# Substitutions in a minibinder against an anti-sigma factor antagonist

The target was an anti-sigma factor antagonist from an Acidobacteriota bacterium.

Target sequence: MGLQISIRESADVTILDLQGKATIGVDGDLLSVQLKKLVAKGVRKLLLNLEDVTQLDSSGISAVVGTYVSLSRQGGSLKLLCPGGRVHDVLRVIRLADFIPTFENETQALASFRPQGYAAKP

Starting binder: SERLEELKEMAKIISRIIKNLKKEIKKLEKAGDEEDKYDIAFYKQQVINFKKALKRLEEMIKEEEAKQ

Structure prediction before any mutation:
Amino acid sequence: MGLQISIRESADVTILDLQGKATIGVDGDLLSVQLKKLVAKGVRKLLLNLEDVTQLDSSGISAVVGTYVSLSRQGGSLKLLCPGGRVHDVLRVIRLADFIPTFENETQALASFRPQGYAAKP
Amino acid sequence: SERLEELKEMAKIISRIIKNLKKEIKKLEKAGDEEDKYDIAFYKQQVINFKKALKRLEEMIKEEEAKQ
């Protein structure tokens, strides 16, 4: 019962629906590889849906951070969808929202990719 | 270089995550609630793992700087 990854698109936003555990080992590696593939293919607007993720550890978080940094430096955006649950608590503790915009609602997350929604970025 | 700046930004974020985890561990240990002991153990393990990742990033930064 590892990690399952499904890809959706809404307009020019690529949505990754994750289900299961994004943790050290095969599943964390799978997440990292998939994220790198998307960036390499030229994906610029990426929404990572953590709603059905049951566990997220340093491996999964590092993959997310690496992707955030890579996309940001290429003029893109990584954002998170995390409505609640234990993963939401982990994200709150590590204060990942200080770096990566995080939303509890998909409609709001998708709207945030609109051009008039300027992001303060140095 | 672009690669060097990416590595430095990752290291900075990972360092702050470690600090935030350590702060939470101390808060929970001070509170002393038995129901928090699984969270404390989990966060402590994440600190160990993030420190390894940070050390790896620091090595990669040194390697990249040597190319400059």
């Amino acid at each position: 019962m590892g990690l399952q990854i499904s890809i959706r698109e809404s307009a020019d936003v690529t949505i990754l629906d994750l289900q299961g555990k994004a943790t050290i080992g095969v599943d964390g590696d799978l997440l990292s590889v998939q994220l790198k593939k998307l960036v390499a293919k030229g994906v610029r607007k990426l929404l990572l849906n953590l709603e059905d993720v049951t566990q997220l550890d340093s491996s999964g978080i590092s993959a997310v951070v690496g992707t955030y940094v890579s996309l940001s430096r290429q003029g893109g955006s990584l954002k998170l969808l995390c409505p609640g649950g234990r993963v939401h608590d982990v994200l709150r503790v590590i204060r990942l929202a200080d770096f990566i915009p995080t939303f509890e609602n998909e409609t709001q997350a998708l709207a945030s990719f609109r051009p008039q929604g300027y992001a303060a970025k140095p | 270089s672009e690669r060097l700046e990416e590595l430095k930004e990752m290291a900075k974020i990972i360092s702050r995550i470690i600090k935030n985890l350590k702060k939470e561990i101390k808060k929970l240990e001070k509170a002393g609630d038995e129901e928090d002991k699984y969270d404390i153990a989990f966060y402590k393990q994440q600190v160990i793992n993030f420190k390894k990742a940070l050390k790896r990033l620091e090595e990669m930064i040194k390697e990249e700087e040597a190319k400059q």

None of these binders was made or tested, so all structures and outcomes are computed predictions.

## 1. E2Q+E5Q

Binder Glu2 and Glu5, early in helix 1, both lay against target Arg73, with Glu2 forming a salt bridge. E2Q+E5Q was predicted to make the binder neither tighter nor looser, so the starting design remained the incumbent, the best so far. Gln5 kept its contact, while Gln2 only grazed the target, suggesting that the bridge contributed little.

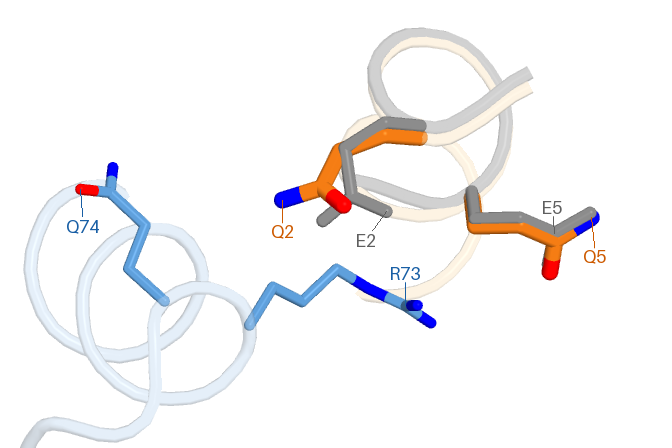
E2Q+E5Q beside target Arg73 and Gln74, with old side chains gray, new ones orange and target residues blue. Each close-up shows one of several predicted models, with close polar atoms joined by dashes; some don't hold up in repeat predictions, and the text doesn't count them.

## 2. E2I+F50K

This trial replaced binder Glu2 again, along with Phe50, which rested on target Ser58 and Ile61 from helix 2. I read the prediction as a large loss for binding. The variant could not be placed reliably. Since the Glu2 bridge had seemed dispensable, the likelier cause was a charged lysine where an aromatic ring had covered nonpolar surface.

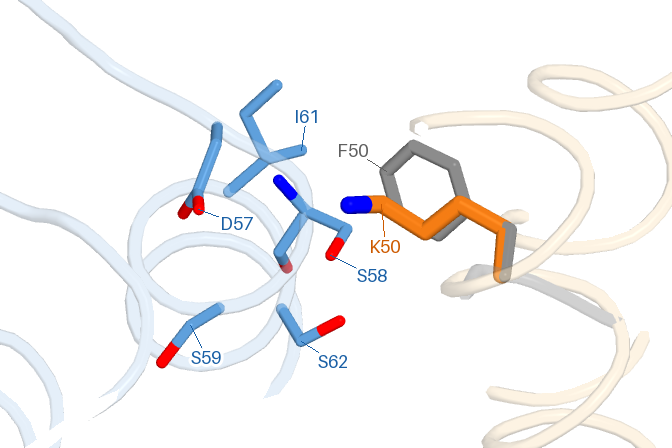
F50K laid onto the earlier pose, near target Ser58 and Ile61.

## 3. E2L+E6Q

Binder Glu2 paired with target Arg73, and binder Glu6 touched target Val69 and Arg73. Given E2L+E6Q, predicted binding stayed level. Leu2 and Gln6 met the same partners, so negative charge appeared optional at both positions.

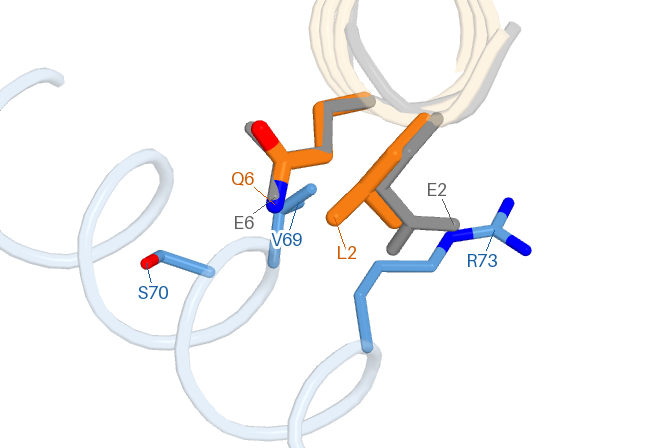
E2L+E6Q beside target Val69, Ser70 and Arg73.

## 4. L21Y+Q46E

Binder Leu21, in helix 1, touched target Ile94. Binder Gln46, in helix 2, lay against target Asp57 and hydrogen-bonded to the Ser58 backbone. With L21Y+Q46E, predicted affinity increased, and the variant became the incumbent.

Tyr21 reached target Val93 as well as Ile94. Glu46 kept the hydrogen bond and settled against Ser58, despite the like charge of Asp57 nearby. A carboxylate may accept a backbone hydrogen bond more strongly than an amide, and a ring may cover more nonpolar surface, but this trial did not separate the two effects.

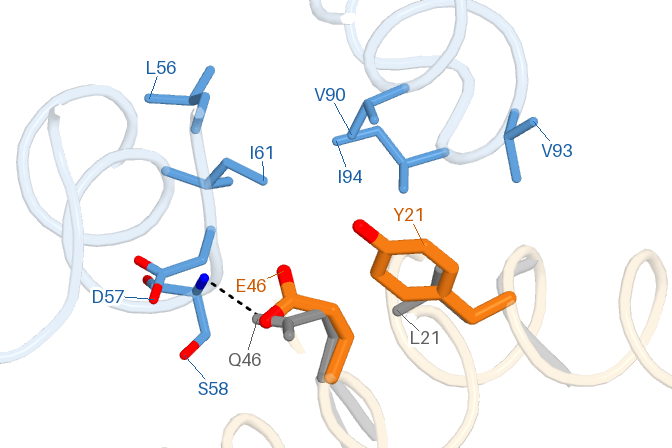
L21Y+Q46E among target Asp57, Ser58, Val93 and Ile94.

## 5. E2D+I17M+D39E+E46L

Binder Glu2 and Asp39 formed salt bridges with target Arg73 and Arg86, respectively. Binder Ile17 touched target Ile94, and Glu46 held the target's Ser58 backbone. The substitutions were predicted to make the binder much looser than the incumbent.

The binder adopted a different pose, with Met17 on target Ser58 and Ile61, Glu39 bridging to target Arg73, Leu46 on target Phe99 and Asp2 disengaged. Leucine's side chain cannot hydrogen-bond, which may have helped release the original arrangement.

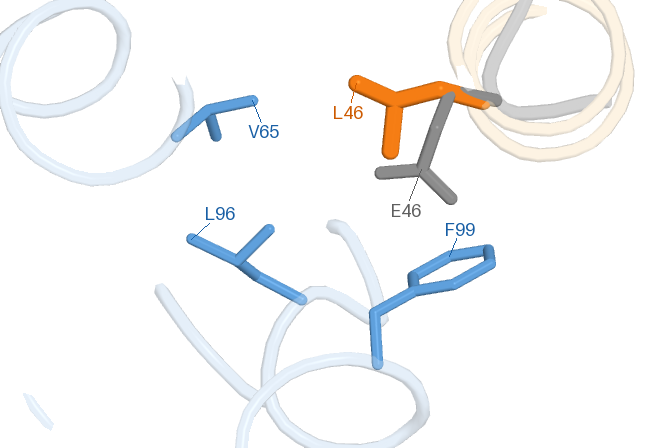
E46L near target Val65, Leu96 and Phe99, with the old binder laid onto the new pose.

## 6. E2R+R16Q+Y21F+D39Q

Both bridging binder residues, Glu2 and Asp39, were replaced, along with Arg16, which touched target Phe99, and Tyr21, which covered target Val93 and Ile94. As I saw it, the prediction was a loss for binding.

Gln16 and Phe21 kept their partners, but Gln39 let go of target Arg86, and Arg2 only brushed the target. The missing bridge to Arg86 was a plausible contributor, though it was not isolated.

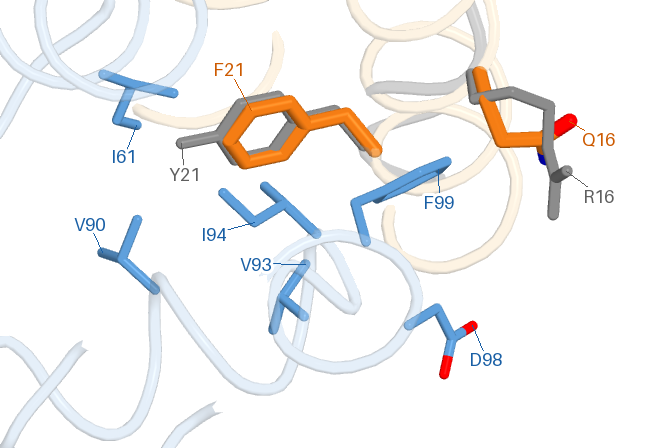
R16Q+Y21F near target Val93, Ile94 and Phe99.

## 7. E9G+M10Q+R16H+A53K

Binder Glu9 touched target Val69, Met10 touched target Gly66 and Val69, and Arg16 lay on target Phe99. Binder Ala53, in helix 2, had no steady partner. With these substitutions, predicted binding rose, and all four passed into the new incumbent.

His16 stayed on Phe99 and hydrogen-bonded to target Asp98 and the Arg95 backbone. Gln10 added target Val65, Lys53 reached target Ser58 and Ser62, and Gly9 hardly met the target. Binder Lys12 also came against Phe99. The broader interface may have helped, but no single substitution could be credited.

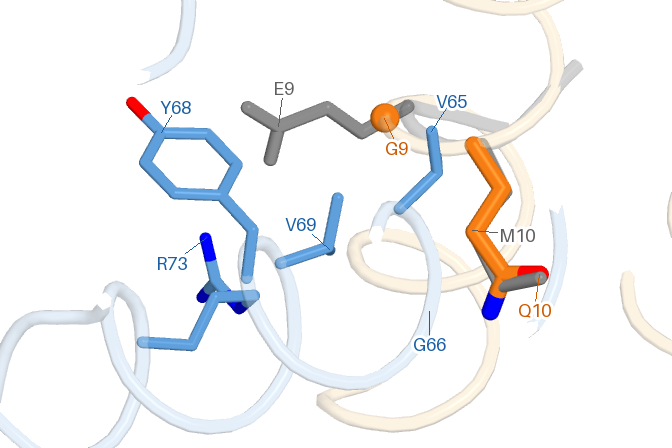
E9G+M10Q beside target Val65, Gly66 and Val69.

## 8. E5D+Q10E+K12R+I13W

Along binder helix 1, Glu5 touched target Arg73, Gln10 touched target Val65, Gly66 and Val69, and Lys12 met target Phe99. Binder Ile13 sat among target Val65, Tyr68 and Phe99. The variant's computed affinity decreased relative to the incumbent.

Asp5 gained a salt bridge to Arg73 and Trp13 added target Leu96, but Glu10 and Arg12 largely withdrew. Binder Glu2 lost its bridge and His16 its backbone hydrogen bond. Bulky tryptophan may have displaced its neighbors, or a charge at position 10 may have suited the nonpolar surface poorly.

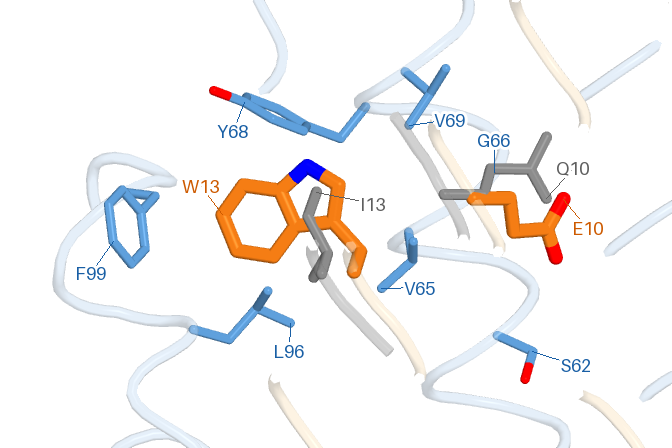
Q10E+I13W near target Val65, Tyr68, Leu96 and Phe99.

## 9. F42G+E46D

Binder Phe42 and Glu46 both leaned on target Asp57, with Glu46 also bonded to the target's Ser58 backbone. F42G+E46D was expected to make the binder looser. Gly42 had no steady contact, and Asp46 only skimmed Ser58. Aspartate kept the charge but was probably too short for the hydrogen bond, while glycine removed a ring and may have destabilized the helix.

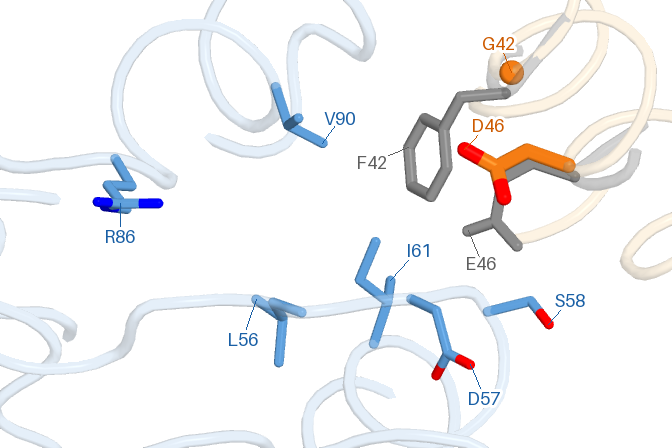
F42G+E46D beside target Asp57 and Ser58.

## 10. E5Q+Y21L

Binder Glu5 lay against target Arg73, and Tyr21 spanned target Val93 and Ile94. I took the prediction for E5Q+Y21L as a non-event for binding, and the incumbent stayed.

Gln5 kept its contact, while Leu21 touched only Ile94. That leucine could return without evident cost hinted that Q46E had mattered more in trial 4, although the surrounding sequence had since changed.

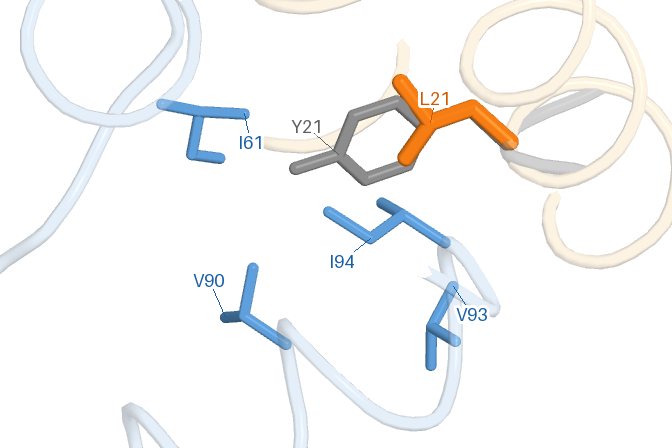
Y21L near target Val93 and Ile94.

## 11. E5A+E24L

At opposite ends of helix 1, binder Glu5 touched target Arg73 and binder Glu24 touched target Val93. Given E5A+E24L, modelled binding dropped. Both new residues kept those partners, so their own contacts did not explain the result. Binder Tyr21 and Tyr43 both lost Val93, however, perhaps because Leu24 disturbed the local packing.

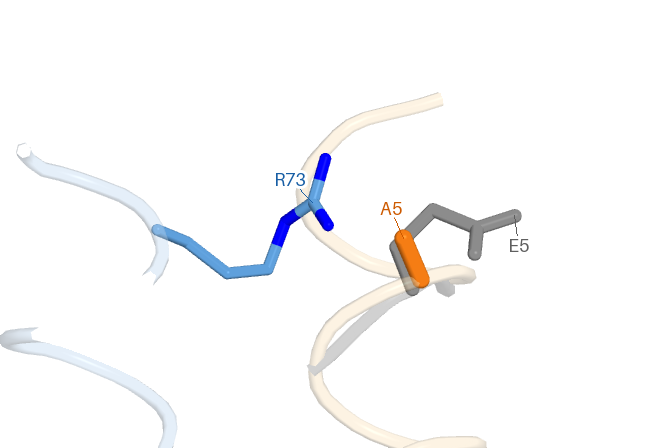
E5A beside target Arg73.

## 12. Q10F+H16V+F42W+N49G

Binder Gln10 lay over target Val65, Gly66 and Val69, and His16 engaged target Arg95, Asp98 and Phe99. In binder helix 2, Phe42 touched target Asp57, and Asn49 grazed target Ile24 and Ser58. The variant's predicted affinity roughly matched that of the incumbent, which was kept.

Phe10 shifted toward target Ser62, Trp42 added target Gln55, and Gly49 stayed marginal. Val16 retained only Phe99. Either the histidine's hydrogen bonds were worth little, or the larger rings made up for them.

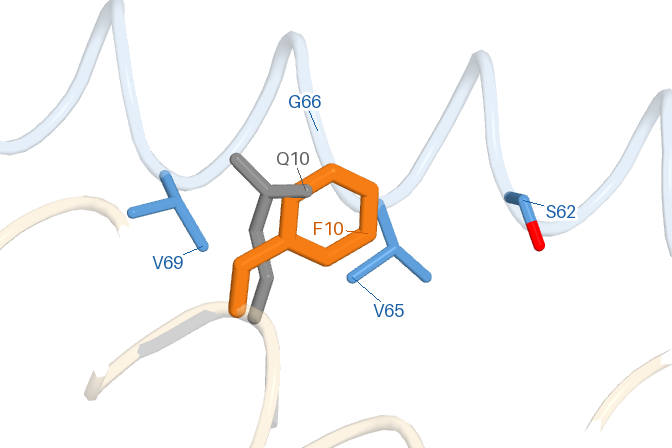
Q10F near target Ser62, Val65, Gly66 and Val69.

## 13. I13V+K53H

Binder Ile13 nestled against target Val65, Tyr68 and Phe99, while Lys53 reached target Ser58 and Ser62. I13V+K53H left the binder neither tighter nor looser in the prediction and was not carried forward. Val13 lost only Tyr68, and His53 just brushed Ser62. A smaller branched side chain seemed sufficient at position 13, and the lysine's contacts looked dispensable.

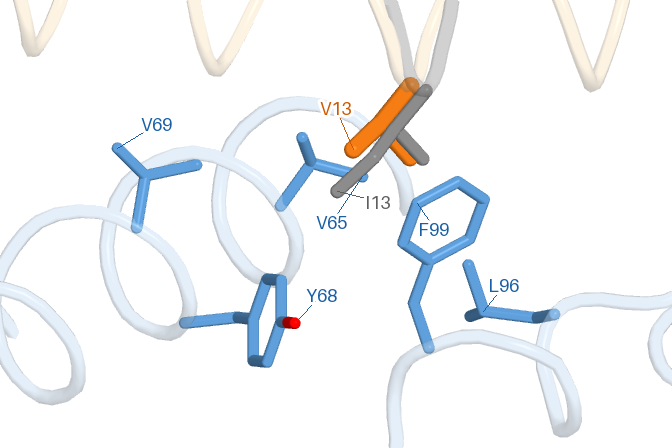
I13V among target Val65, Tyr68 and Phe99.

## 14. I17F+N20I+E24F+E46K

Binder Ile17 and Asn20 touched target Ile94, with Asn20 bonding to its backbone. Binder Glu24 met target Val93, and Glu46 held the target's Ser58 backbone. To my eye, the prediction was a severe loss for binding.

No dependable pose emerged. Lysine might have seemed a natural partner for target Asp57, but the substitutions removed side chains that bonded to the target backbone and added rings that may have crowded the interface.

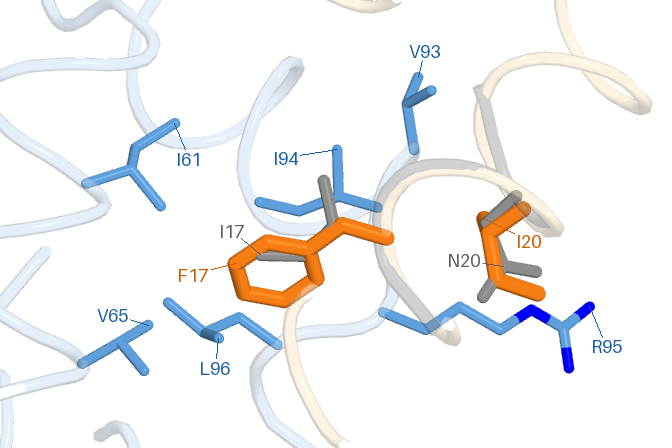
I17F+N20I laid onto the earlier pose, near target Val93, Ile94 and Arg95.

## 15. Q10F+I17Y+N20Q+E46D

Binder Gln10 lay by target Val65, Ile17 touched target Ile94, and binder Asn20 and Glu46 bonded to the target backbone. With these replaced, predicted binding fell steeply, and the binder's placement was uncertain. N20Q and E46D preserved chemistry but altered reach, which hydrogen bonds often tolerate poorly. Tyr17 may also have been too large.

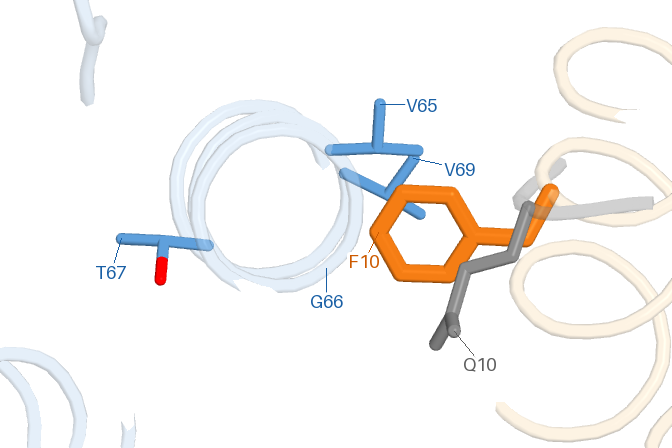
Q10F laid onto the earlier pose, near target Val65, Gly66 and Val69.

## 16. E5K+K53M

Binder Glu5 rested on target Arg73, and Lys53 on target Ser58 and Ser62. For E5K+K53M, computed affinity was about equal to the incumbent's, so nothing was carried forward. Lys5 stayed against Arg73 despite their like charges, and Met53 kept both serines. Charge seemed unimportant at either position.

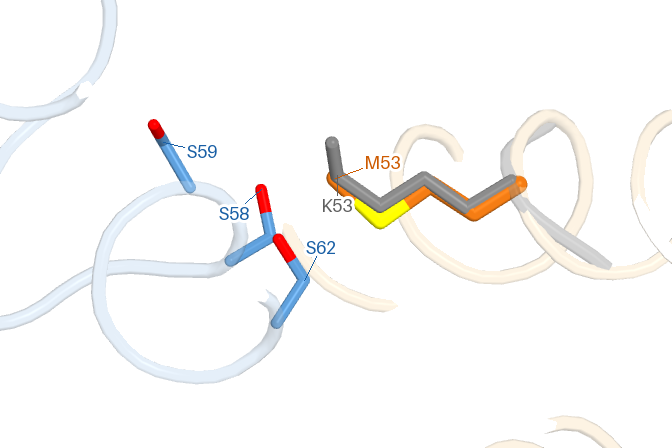
K53M beside target Ser58, Ser59 and Ser62.

## 17. F42H+E46L

Binder Phe42 and Glu46 lay against target Asp57, the glutamate also bonding to the target's Ser58 backbone. F42H+E46L was predicted to make the binder far looser.

His42 had no lasting contact, Leu46 scarcely reached Ser58, and binder Asp39 lost its bridge to target Arg86. Any relief from repulsion by Asp57 was apparently outweighed by the lost hydrogen bond and packing.

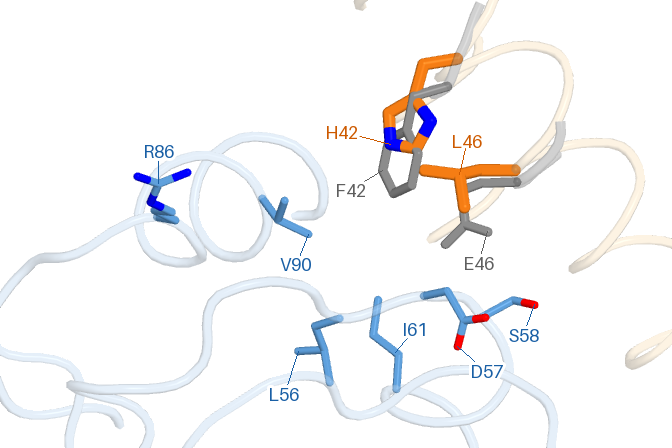
F42H+E46L near target Asp57, Ser58 and Arg86.

## 18. E6A+H16N+F42Y+E46L

Binder Glu6 touched target Val69, Ser70 and Arg73, and His16 engaged target Arg95, Asp98 and Phe99. Binder Phe42 and Glu46 adjoined target Asp57. I read the computed result as a large loss for binding. Without a trustworthy pose, the new contacts were unknown. Suspicion fell on E46L, shared with trials 5 and 17, though it was never tried alone.

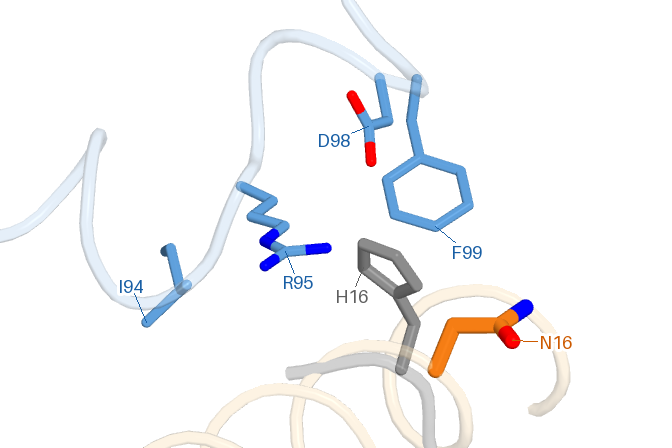
H16N near target Arg95, Asp98 and Phe99.

## 19. E5D+E6Q+E24D+E46P

Binder Glu5 and Glu6 touched target Arg73, Glu24 met target Val93, and Glu46 bonded to target Ser58. Given these substitutions, predicted binding dropped sharply, and no convincing complex was found. Proline was the likeliest cause, since it could not reproduce the glutamate's hydrogen bond and tends to distort a helix.

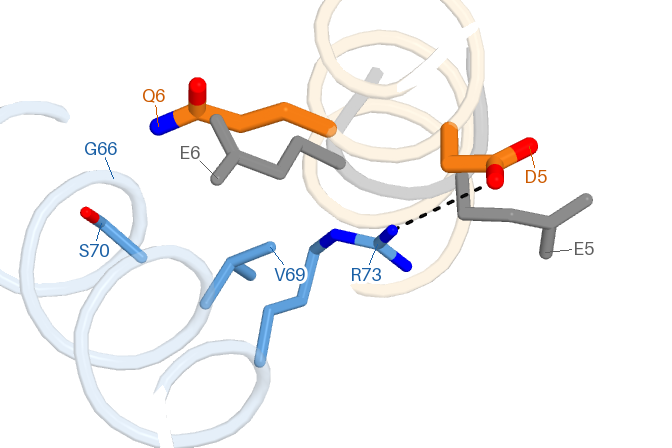
E5D+E6Q near target Val69, Ser70 and Arg73.

## The final design and what this target wants

The best design was the incumbent from trial 7, which carried E9G+M10Q+R16H+L21Y+Q46E+A53K. It was predicted to bind better than the start, with a confidently modelled interface.

Final binder: SERLEELKGQAKIISHIIKNYKKEIKKLEKAGDEEDKYDIAFYKQEVINFKKKLKRLEEMIKEEEAKQ

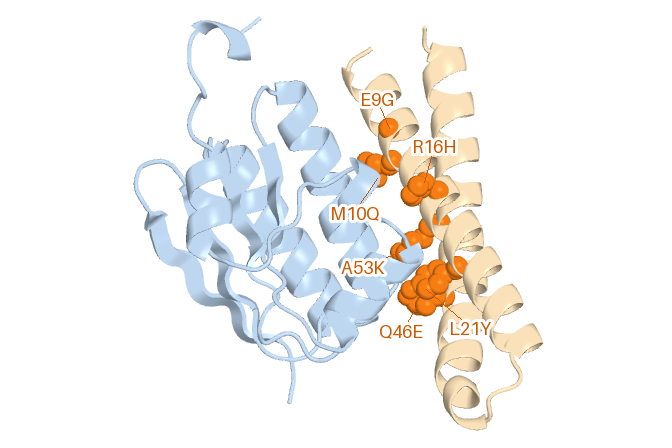
The final complex, with the target pale blue, the binder pale orange and side chains that differ from the start as orange spheres.

The predictions most consistently favored glutamate at binder position 46, long enough to hydrogen-bond to the target's Ser58 backbone. Every variant that replaced it fared worse, although each carried other substitutions too. Elsewhere in binder helix 2, they more tentatively favored Phe50 against target Ile61, a large aromatic residue at 42, and Asp39 opposite target Arg86.

In binder helix 1, they favored compact nonpolar side chains at 13 and 17, facing target Val65, Phe99 and Ile94, together with Asn20 at the Ile94 backbone and Glu24 beside target Val93. Binder positions 2, 5, 6, 10, 16, 21 and 53 each accepted some change without evident cost. The changes to avoid, judging from combined substitutions, were large rings at 13 or 17, a charge at 50, and anything that gave up the backbone hydrogen bond at 46.